Scientist: The target is a Clostridium RNA polymerase sigma subunit, or one domain of it: MKNSLEILNSNYKSEDGSFIYSLHERNHFNKDLYWEYYNAILNITESSLNKPLDKEISKMIFDTYNYFLKSIIWHLSTNDLSKIDNFPSEGINLYVERLSVRISSGYFEKRHIDECIFDEELQNPYYKAD

The starting design is an 89-residue minibinder: GYDYDNKLDLALFILKAMIDAAKAAFAAFDEEDKLESFYEELAYYLFAAAPDEESVKAAFPKFDWLGDDKDPETLEEYLEIAEEIRKKR

Backbone model:
Amino acid sequence: MKNSLEILNSNYKSEDGSFIYSLHERNHFNKDLYWEYYNAILNITESSLNKPLDKEISKMIFDTYNYFLKSIIWHLSTNDLSKIDNFPSEGINLYVERLSVRISSGYFEKRHIDECIFDEELQNPYYKAD
Amino acid sequence: GYDYDNKLDLALFILKAMIDAAKAAFAAFDEEDKLESFYEELAYYLFAAAPDEESVKAAFPKFDWLGDDKDPETLEEYLEIAEEIRKKR
């Protein structure tokens, strides 16, 4: 079991078992690893709300997210989205939107994000709302 | 869900997300001066993702985040680089 910081670092370094590794080295959109990364962001954001942002953690988050988005665009430039196994051909915008809100508005801008703002078609399987 | 019939629209959506993150991150650390070089990098990725040259030319005026680099010579440079990126994939 990896804690949130280990998950961020693993993705930043593209290590075996990370979402980025799956995407880059295996050409596979691993939804479980996506949520692992997403939830690491959520957890780190919560721990950062009352503190100045850590520069190294912030760099890992920004660079990894930027790389994820570049990977999507890079795949588009090959005119072959079908080469990414398990790619969410419907709903990729929802995956991106969730990360965009959590990273840009939540982590960097320190805004409170209510889970209910997200499209019901893509639900976080680890979220337990009351 | 998202419709993939228009690859340029998807690319624009993704680039907007990248810009939003860069603005937020650079503002959080008082580093907004880094945005210009970041925008230049994004232009190359957009042109690499475009389905054809005509689509890029039609969309080029809409890229406010390219700043003052919207002249025809700059467009041709981006198209050349985009083609080089496509050849690497």

How does it sit?

Colleague: Its helix 1 lies across the target, from Leu76 and Ile92 to Phe62 and Phe108. Helix 2 adds Phe38 against target Phe62, Tyr45 against target Trp74, and salt bridges to target Lys55 and Lys70. All structures here, and all verdicts on binding, are computed rather than measured.

Scientist: The first round changes the binder's Gly1 to Gln, Ile14 to Leu, Ala24 to Glu and Ala28 to Val. What is the consequence for binding?

Colleague: Predicted binding is about unaltered, so the starting design remains the parent, the one we build on. The pose shifts. Val28 gains packing, but Leu14 leaves target Leu69 and Ile73, and Glu24 sits near the like charge of target Glu109. These effects may cancel.

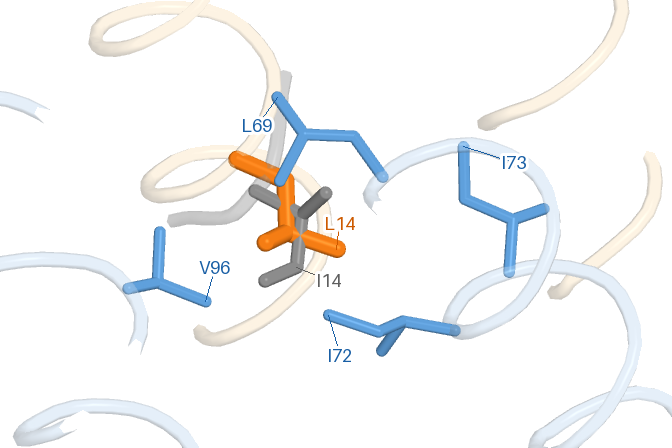
Ile14 to Leu beside target Leu69, Ile72, Ile73 and Val96, with the old side chain gray, the new orange and target residues blue. Only one of the repeated predictions is pictured each time, with dashes for its possible hydrogen bonds; the text counts only contacts that most of the models share.

Scientist: Are Lys7 to Ile and Arg86 to Met likely to make the binder stickier?

Colleague: No, it is predicted to be much the same, and neither is kept. Position 7 in helix 1 only grazes the target around Leu76 either way, and position 86 in helix 4 makes no lasting contact.

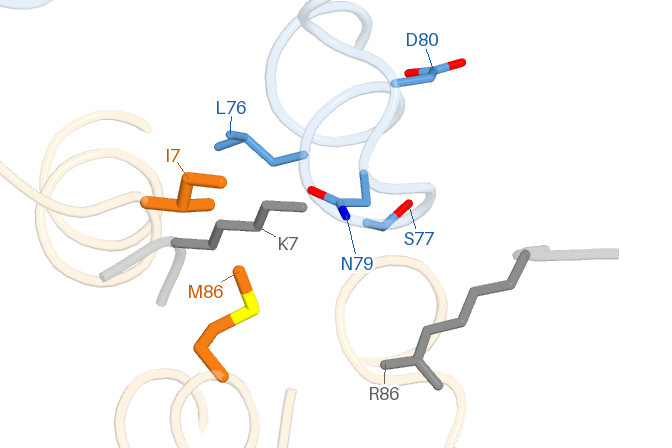
Lys7 to Ile and Arg86 to Met, with target Leu76, Ser77, Asn79 and Asp80.

Scientist: Do Lys7 to Pro, Ala17 to Ser, Ala21 to Val and Ala25 to Tyr make it bind better?

Colleague: Yes, predicted binding goes up, and this becomes the parent. All lie in helix 1. Val21 keeps target Phe62 and Tyr65 and trades a backbone hydrogen bond to Ser104 for packing against Ser100, Ile103 and Ser104. Tyr25 keeps target Phe62 and Phe108 and reaches Ser58. The larger side chains plausibly fill space that alanine leaves empty. Ser17 gains a backbone hydrogen bond to target Tyr65, while Pro7 stays peripheral.

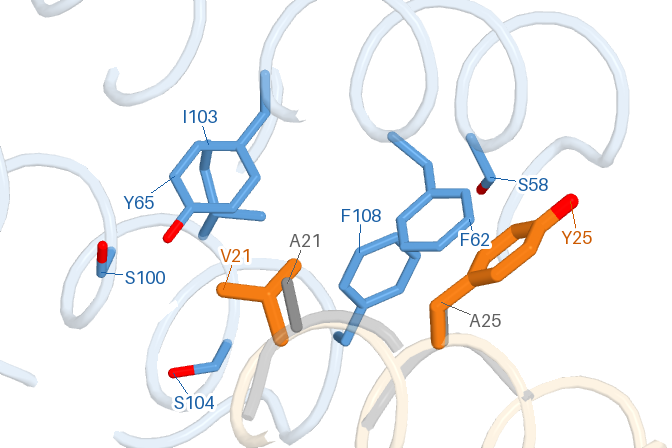
Ala21 to Val and Ala25 to Tyr among target Ser58, Phe62, Tyr65, Ile103 and Phe108.

Scientist: Gain, loss or no change from Tyr4 to Ile with Ala49 to Asn?

Colleague: A predicted loss, so the parent stays. Ile4, in the opening loop, rests on target Asn93 as tyrosine does. Position 49, ending helix 2, swaps glancing contact with target Ile73 and Ser77 for a brush with Trp74. The contacts don't explain the loss.

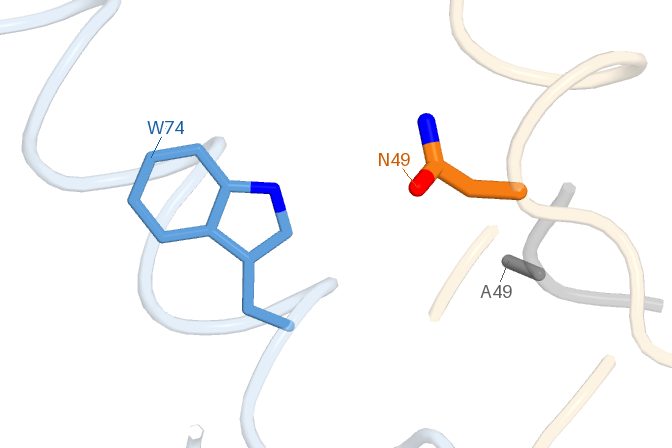
Ala49 to Asn near target Trp74, with the old binder laid onto the new pose.

Scientist: Do Ala11 to Gln and Phe26 to Tyr strengthen or weaken the complex?

Colleague: Neither, by prediction, and both are dropped. In helix 1, Gln11 lies against target Ile73 and Leu76 and hydrogen-bonds to the Ile73 backbone, while Tyr26 keeps a ring on target Phe62. The new bond may only repay the cost of taking glutamine out of water.

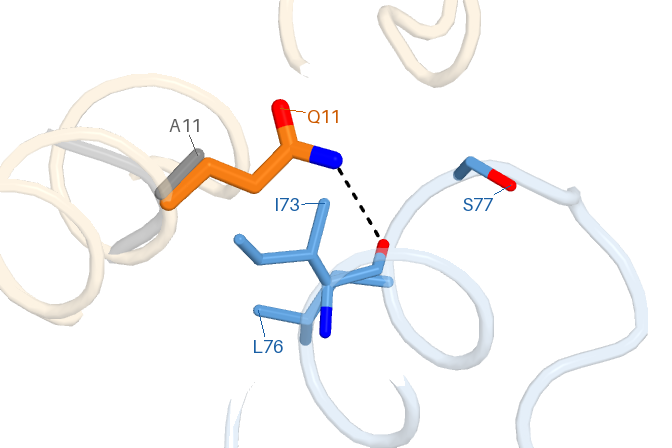
Ala11 to Gln beside target Ile73, Leu76 and Ser77.

Scientist: What follows from reverting Val21 to Ala and Tyr25 to Ala?

Colleague: Reduced binding in the model, so valine and tyrosine stay. The alanines give up packing against target Ser58, Ser100 and Ile103, and Ser17 loses its bond to target Tyr65. Since the binder still has Pro7 and Ser17, this shows that the larger pair contributes, though not how the two share the credit.

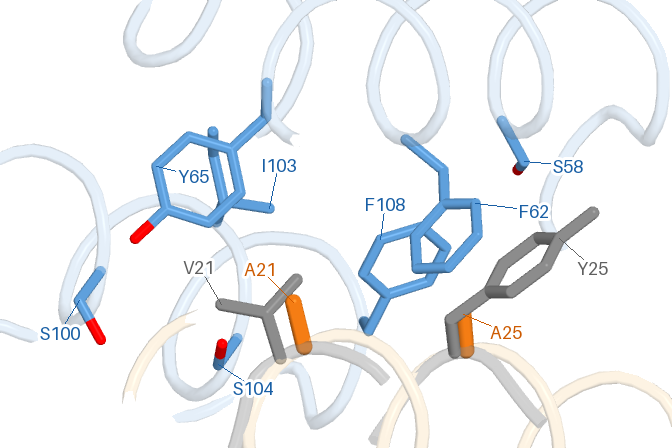
Val21 to Ala and Tyr25 to Ala among target Ser58, Phe62, Ser100, Ile103 and Phe108.

Scientist: Would Tyr45 to Leu and Ala50 to Phe make it stickier?

Colleague: Yes, it is predicted to be stickier, and both enter the parent. Leu45 still covers target Lys70, Ile73 and Trp74, though without tyrosine's hydrogen bond to Trp74. In the loop after helix 2, where Ala50 has no stable contact, Phe50 lies against target Leu76, Ser77 and Thr78. The binder's Ala49 also gains a backbone hydrogen bond to target Ser77. The wider interface probably helps, but neither mutation is tested alone.

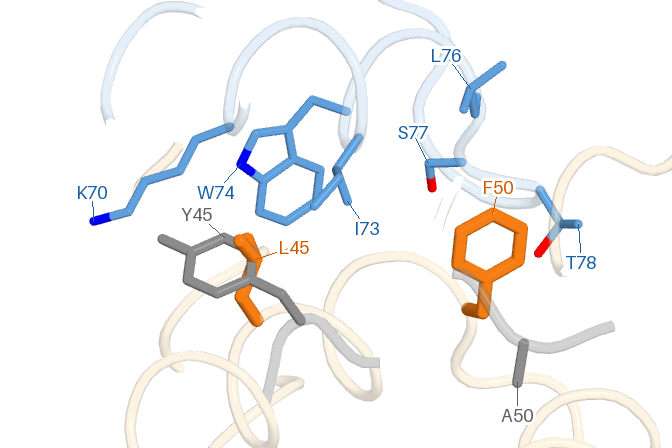
Tyr45 to Leu and Ala50 to Phe, with target Lys70, Ile73, Trp74, Leu76, Ser77 and Thr78.

Scientist: Does it bind better with Phe26 to Asn and Phe50 to Tyr?

Colleague: No, predicted binding is far worse, and both phenylalanines stay. Asn26 lets go of target Phe62, and Tyr50 leaves target Leu76, Ser77 and Thr78. Losing nonpolar packing at both ends of the interface could explain so large a drop.

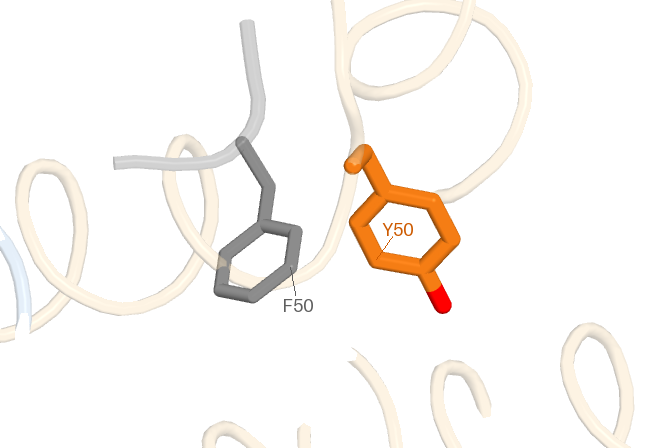
Phe50 to Tyr, with the old binder laid onto the new pose and no target residue close enough to draw.

Scientist: Phe13 to Asn and Glu31 to Asn: gain, loss or no change?

Colleague: Essentially no computed change, so the parent stands. In helix 1, Asn13 gives up the ring's packing on target Asn93 and Val96 and merely skims Glu97. In helix 2, Asn31 loses the salt bridge to target Lys55. Both interactions appear dispensable here.

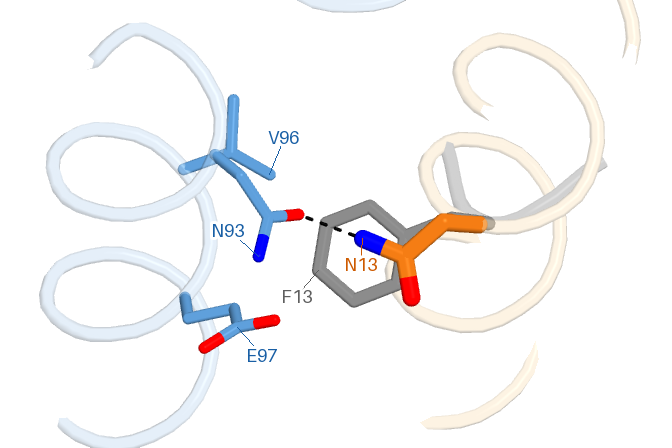
Phe13 to Asn beside target Asn93, Val96 and Glu97.

Scientist: Is the complex stronger or weaker with Ala49 to His and Phe50 to Tyr?

Colleague: Weaker, as modelled, and neither is kept. His49 loses alanine's backbone hydrogen bonds to target Ser77 and Thr78, and Tyr50 again finds no steady partner. A bulkier residue 49, an added hydroxyl at 50, or both may keep this segment from seating against the target's loop.

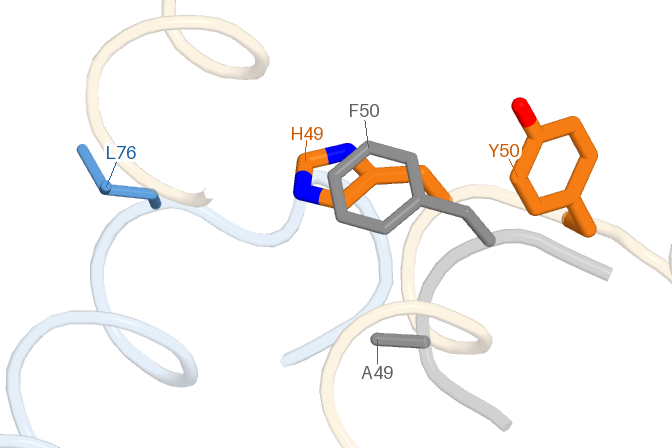
Ala49 to His and Phe50 to Tyr near target Leu76, with the old binder laid onto the new pose.

Scientist: How would you sum up Tyr25 to Phe, Ala48 to Phe, Phe50 to Tyr and Arg89 to Leu?

Colleague: Reduced predicted binding, leaving the parent in place. Phe25 keeps all of tyrosine's partners, so the cause probably lies elsewhere. Phe48, in helix 2, only brushes target Trp74, where alanine packs, and Tyr50 hardly reaches target Ser77. At the binder's tail, Leu89 loses arginine's contact with target Trp74 and its salt bridge to Asp80.

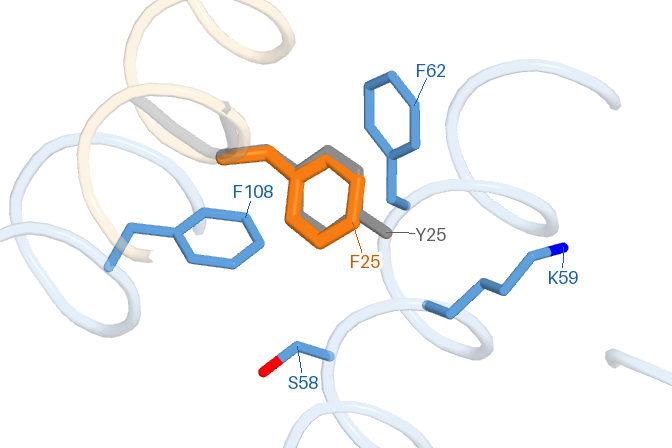
Tyr25 to Phe among target Ser58, Lys59, Phe62 and Phe108.

Scientist: Is it likely to be stickier with Ile14 to Arg, Asp20 to Arg, Phe38 to Ile and Arg89 to Ser?

Colleague: No, it is predicted to be far less sticky, and all are discarded. Arg14 hydrogen-bonds to target Asn93 but abandons Leu69 and Ile72, and a charge in that nonpolar patch is probably costly. Ile38 loses most of the ring's contact with target Phe62 and Asn66, and Ser89 disengages. A new salt bridge from Arg20 to target Glu97 does not rescue the set.

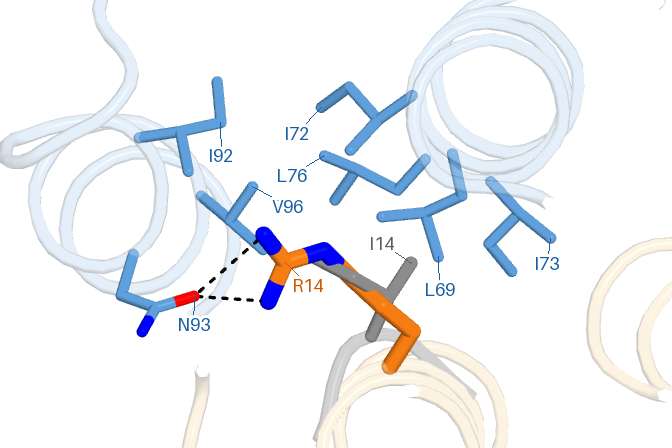
Ile14 to Arg among target Leu69, Ile72, Ile73, Asn93 and Val96.

Scientist: Do Ala24 to Arg and Leu45 to Val improve binding?

Colleague: No, predicted binding stays about the same, and the parent is retained. Arg24 adds a salt bridge to target Glu109, while the shorter Val45 no longer reaches target Trp74. They may offset each other, or both may matter little.

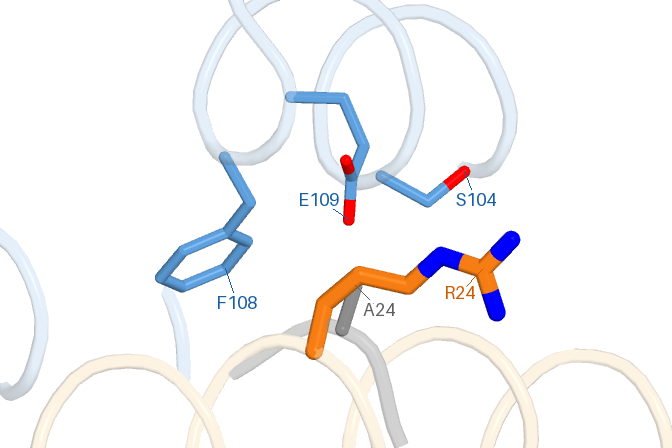
Ala24 to Arg beside target Ser104, Phe108 and Glu109.

Scientist: Any gain or loss from Glu31 to Asn with Arg89 to Gln?

Colleague: No real change is predicted, and neither carries forward. The salt bridges to target Lys55 and Asp80 disappear, and residue 89 moves from target Trp74 to Leu81. Such charge pairs may be worth little because water competes for them.

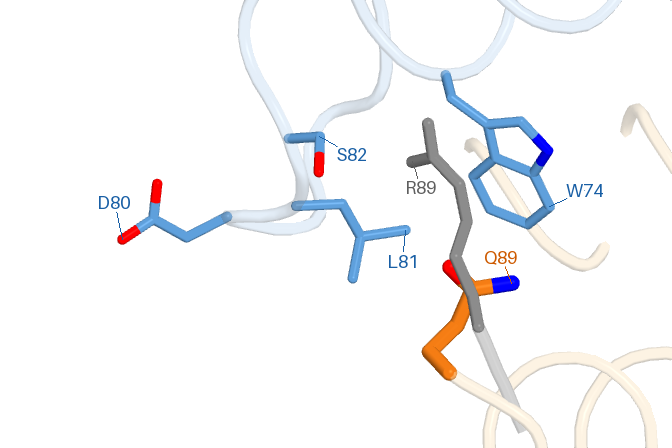
Arg89 to Gln, with target Trp74, Asp80, Leu81 and Ser82.

Scientist: Do Leu10 to Met, Ile14 to Leu, Leu45 to Met and Ala49 to Lys strengthen or weaken the complex?

Colleague: They are predicted to weaken it, so the parent holds. Met10 and Leu14 keep the same nonpolar partners. Met45 and Lys49 both lose target Trp74, and Lys49 also loses the backbone pairing with target Thr78. That suggests trouble around the end of helix 2, without singling out a mutation.

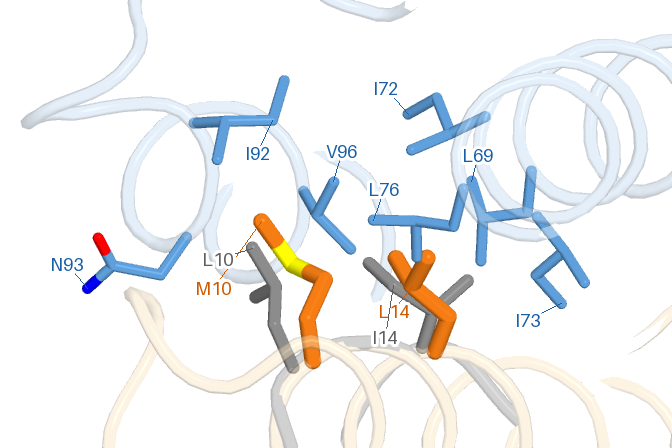
Ile14 to Leu and Leu10 to Met among target Leu69, Ile72, Ile73, Leu76, Ile92 and Val96.

Scientist: What do Ala48 to Asn and Arg86 to Lys do to binding?

Colleague: They enhance it in the prediction, and both are kept. Residue 48 exchanges packing on target Trp74 for a backbone hydrogen bond to Asn79, and the binder's Ala49 adds one to target Thr78. Lys86 loses arginine's faint contact with target Trp74 and Asn79. A better polar fit to the target's loop is plausible, though the two mutations are not separated.

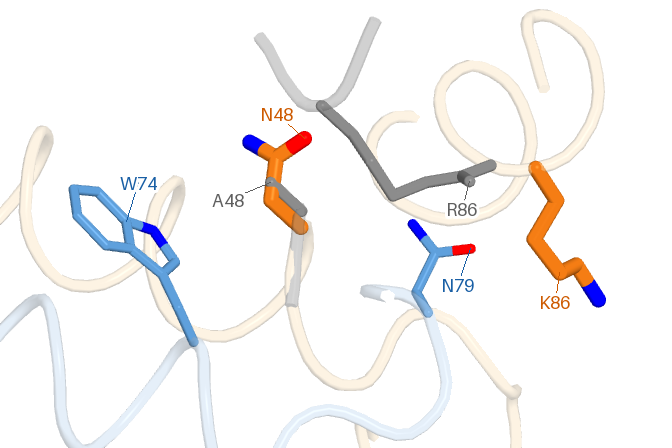
Ala48 to Asn and Arg86 to Lys, with target Trp74 and Asn79.

Scientist: Which design is best overall?

Colleague: That one, predicted to bind far better than the start, with a confidently modelled interface. It carries Lys7 to Pro, Ala17 to Ser, Ala21 to Val, Ala25 to Tyr, Tyr45 to Leu, Ala48 to Asn, Ala50 to Phe and Arg86 to Lys.

Its sequence is: GYDYDNPLDLALFILKSMIDVAKAYFAAFDEEDKLESFYEELAYLLFNAFPDEESVKAAFPKFDWLGDDKDPETLEEYLEIAEEIKKKR

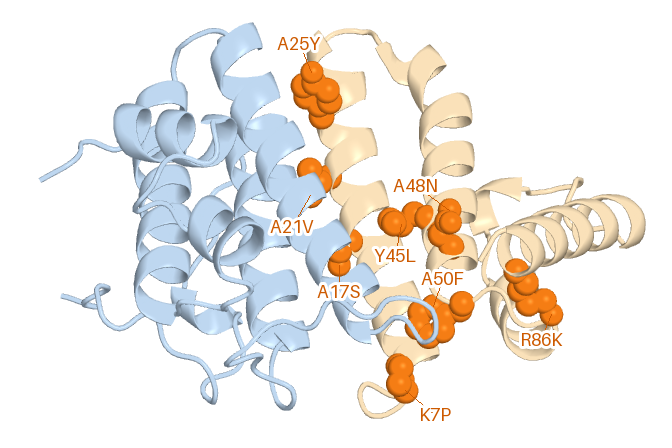
The final complex, with the target pale blue, the binder pale orange and side chains that differ from the start as orange spheres.

Scientist: So what does this target want from a binder?

Colleague: The predictions favor a long, mostly nonpolar face on helix 1. Leu10 and Ile14 cover the target's aliphatic patch around Leu69, Ile73 and Leu76. Val21 and Tyr25 do better together than alanines, and they join Phe26 and Phe38 around target Phe62.

They also favor a second foothold, with Leu45 against target Ile73 and Trp74, and Asn48, a small Ala49 and Phe50 along target residues 76 to 79, combining backbone hydrogen bonds with ring packing.

They argue against enlarging binder residue 49 or putting tyrosine at 50, since every round with either fares worse. A charge at 14 and loss of the ring at 26 or 38 accompany the largest drops, though none of these is tested alone. Salt bridges from binder positions 24, 31 and 89 come and go with little predicted effect, so packing and backbone fit deserve attention first.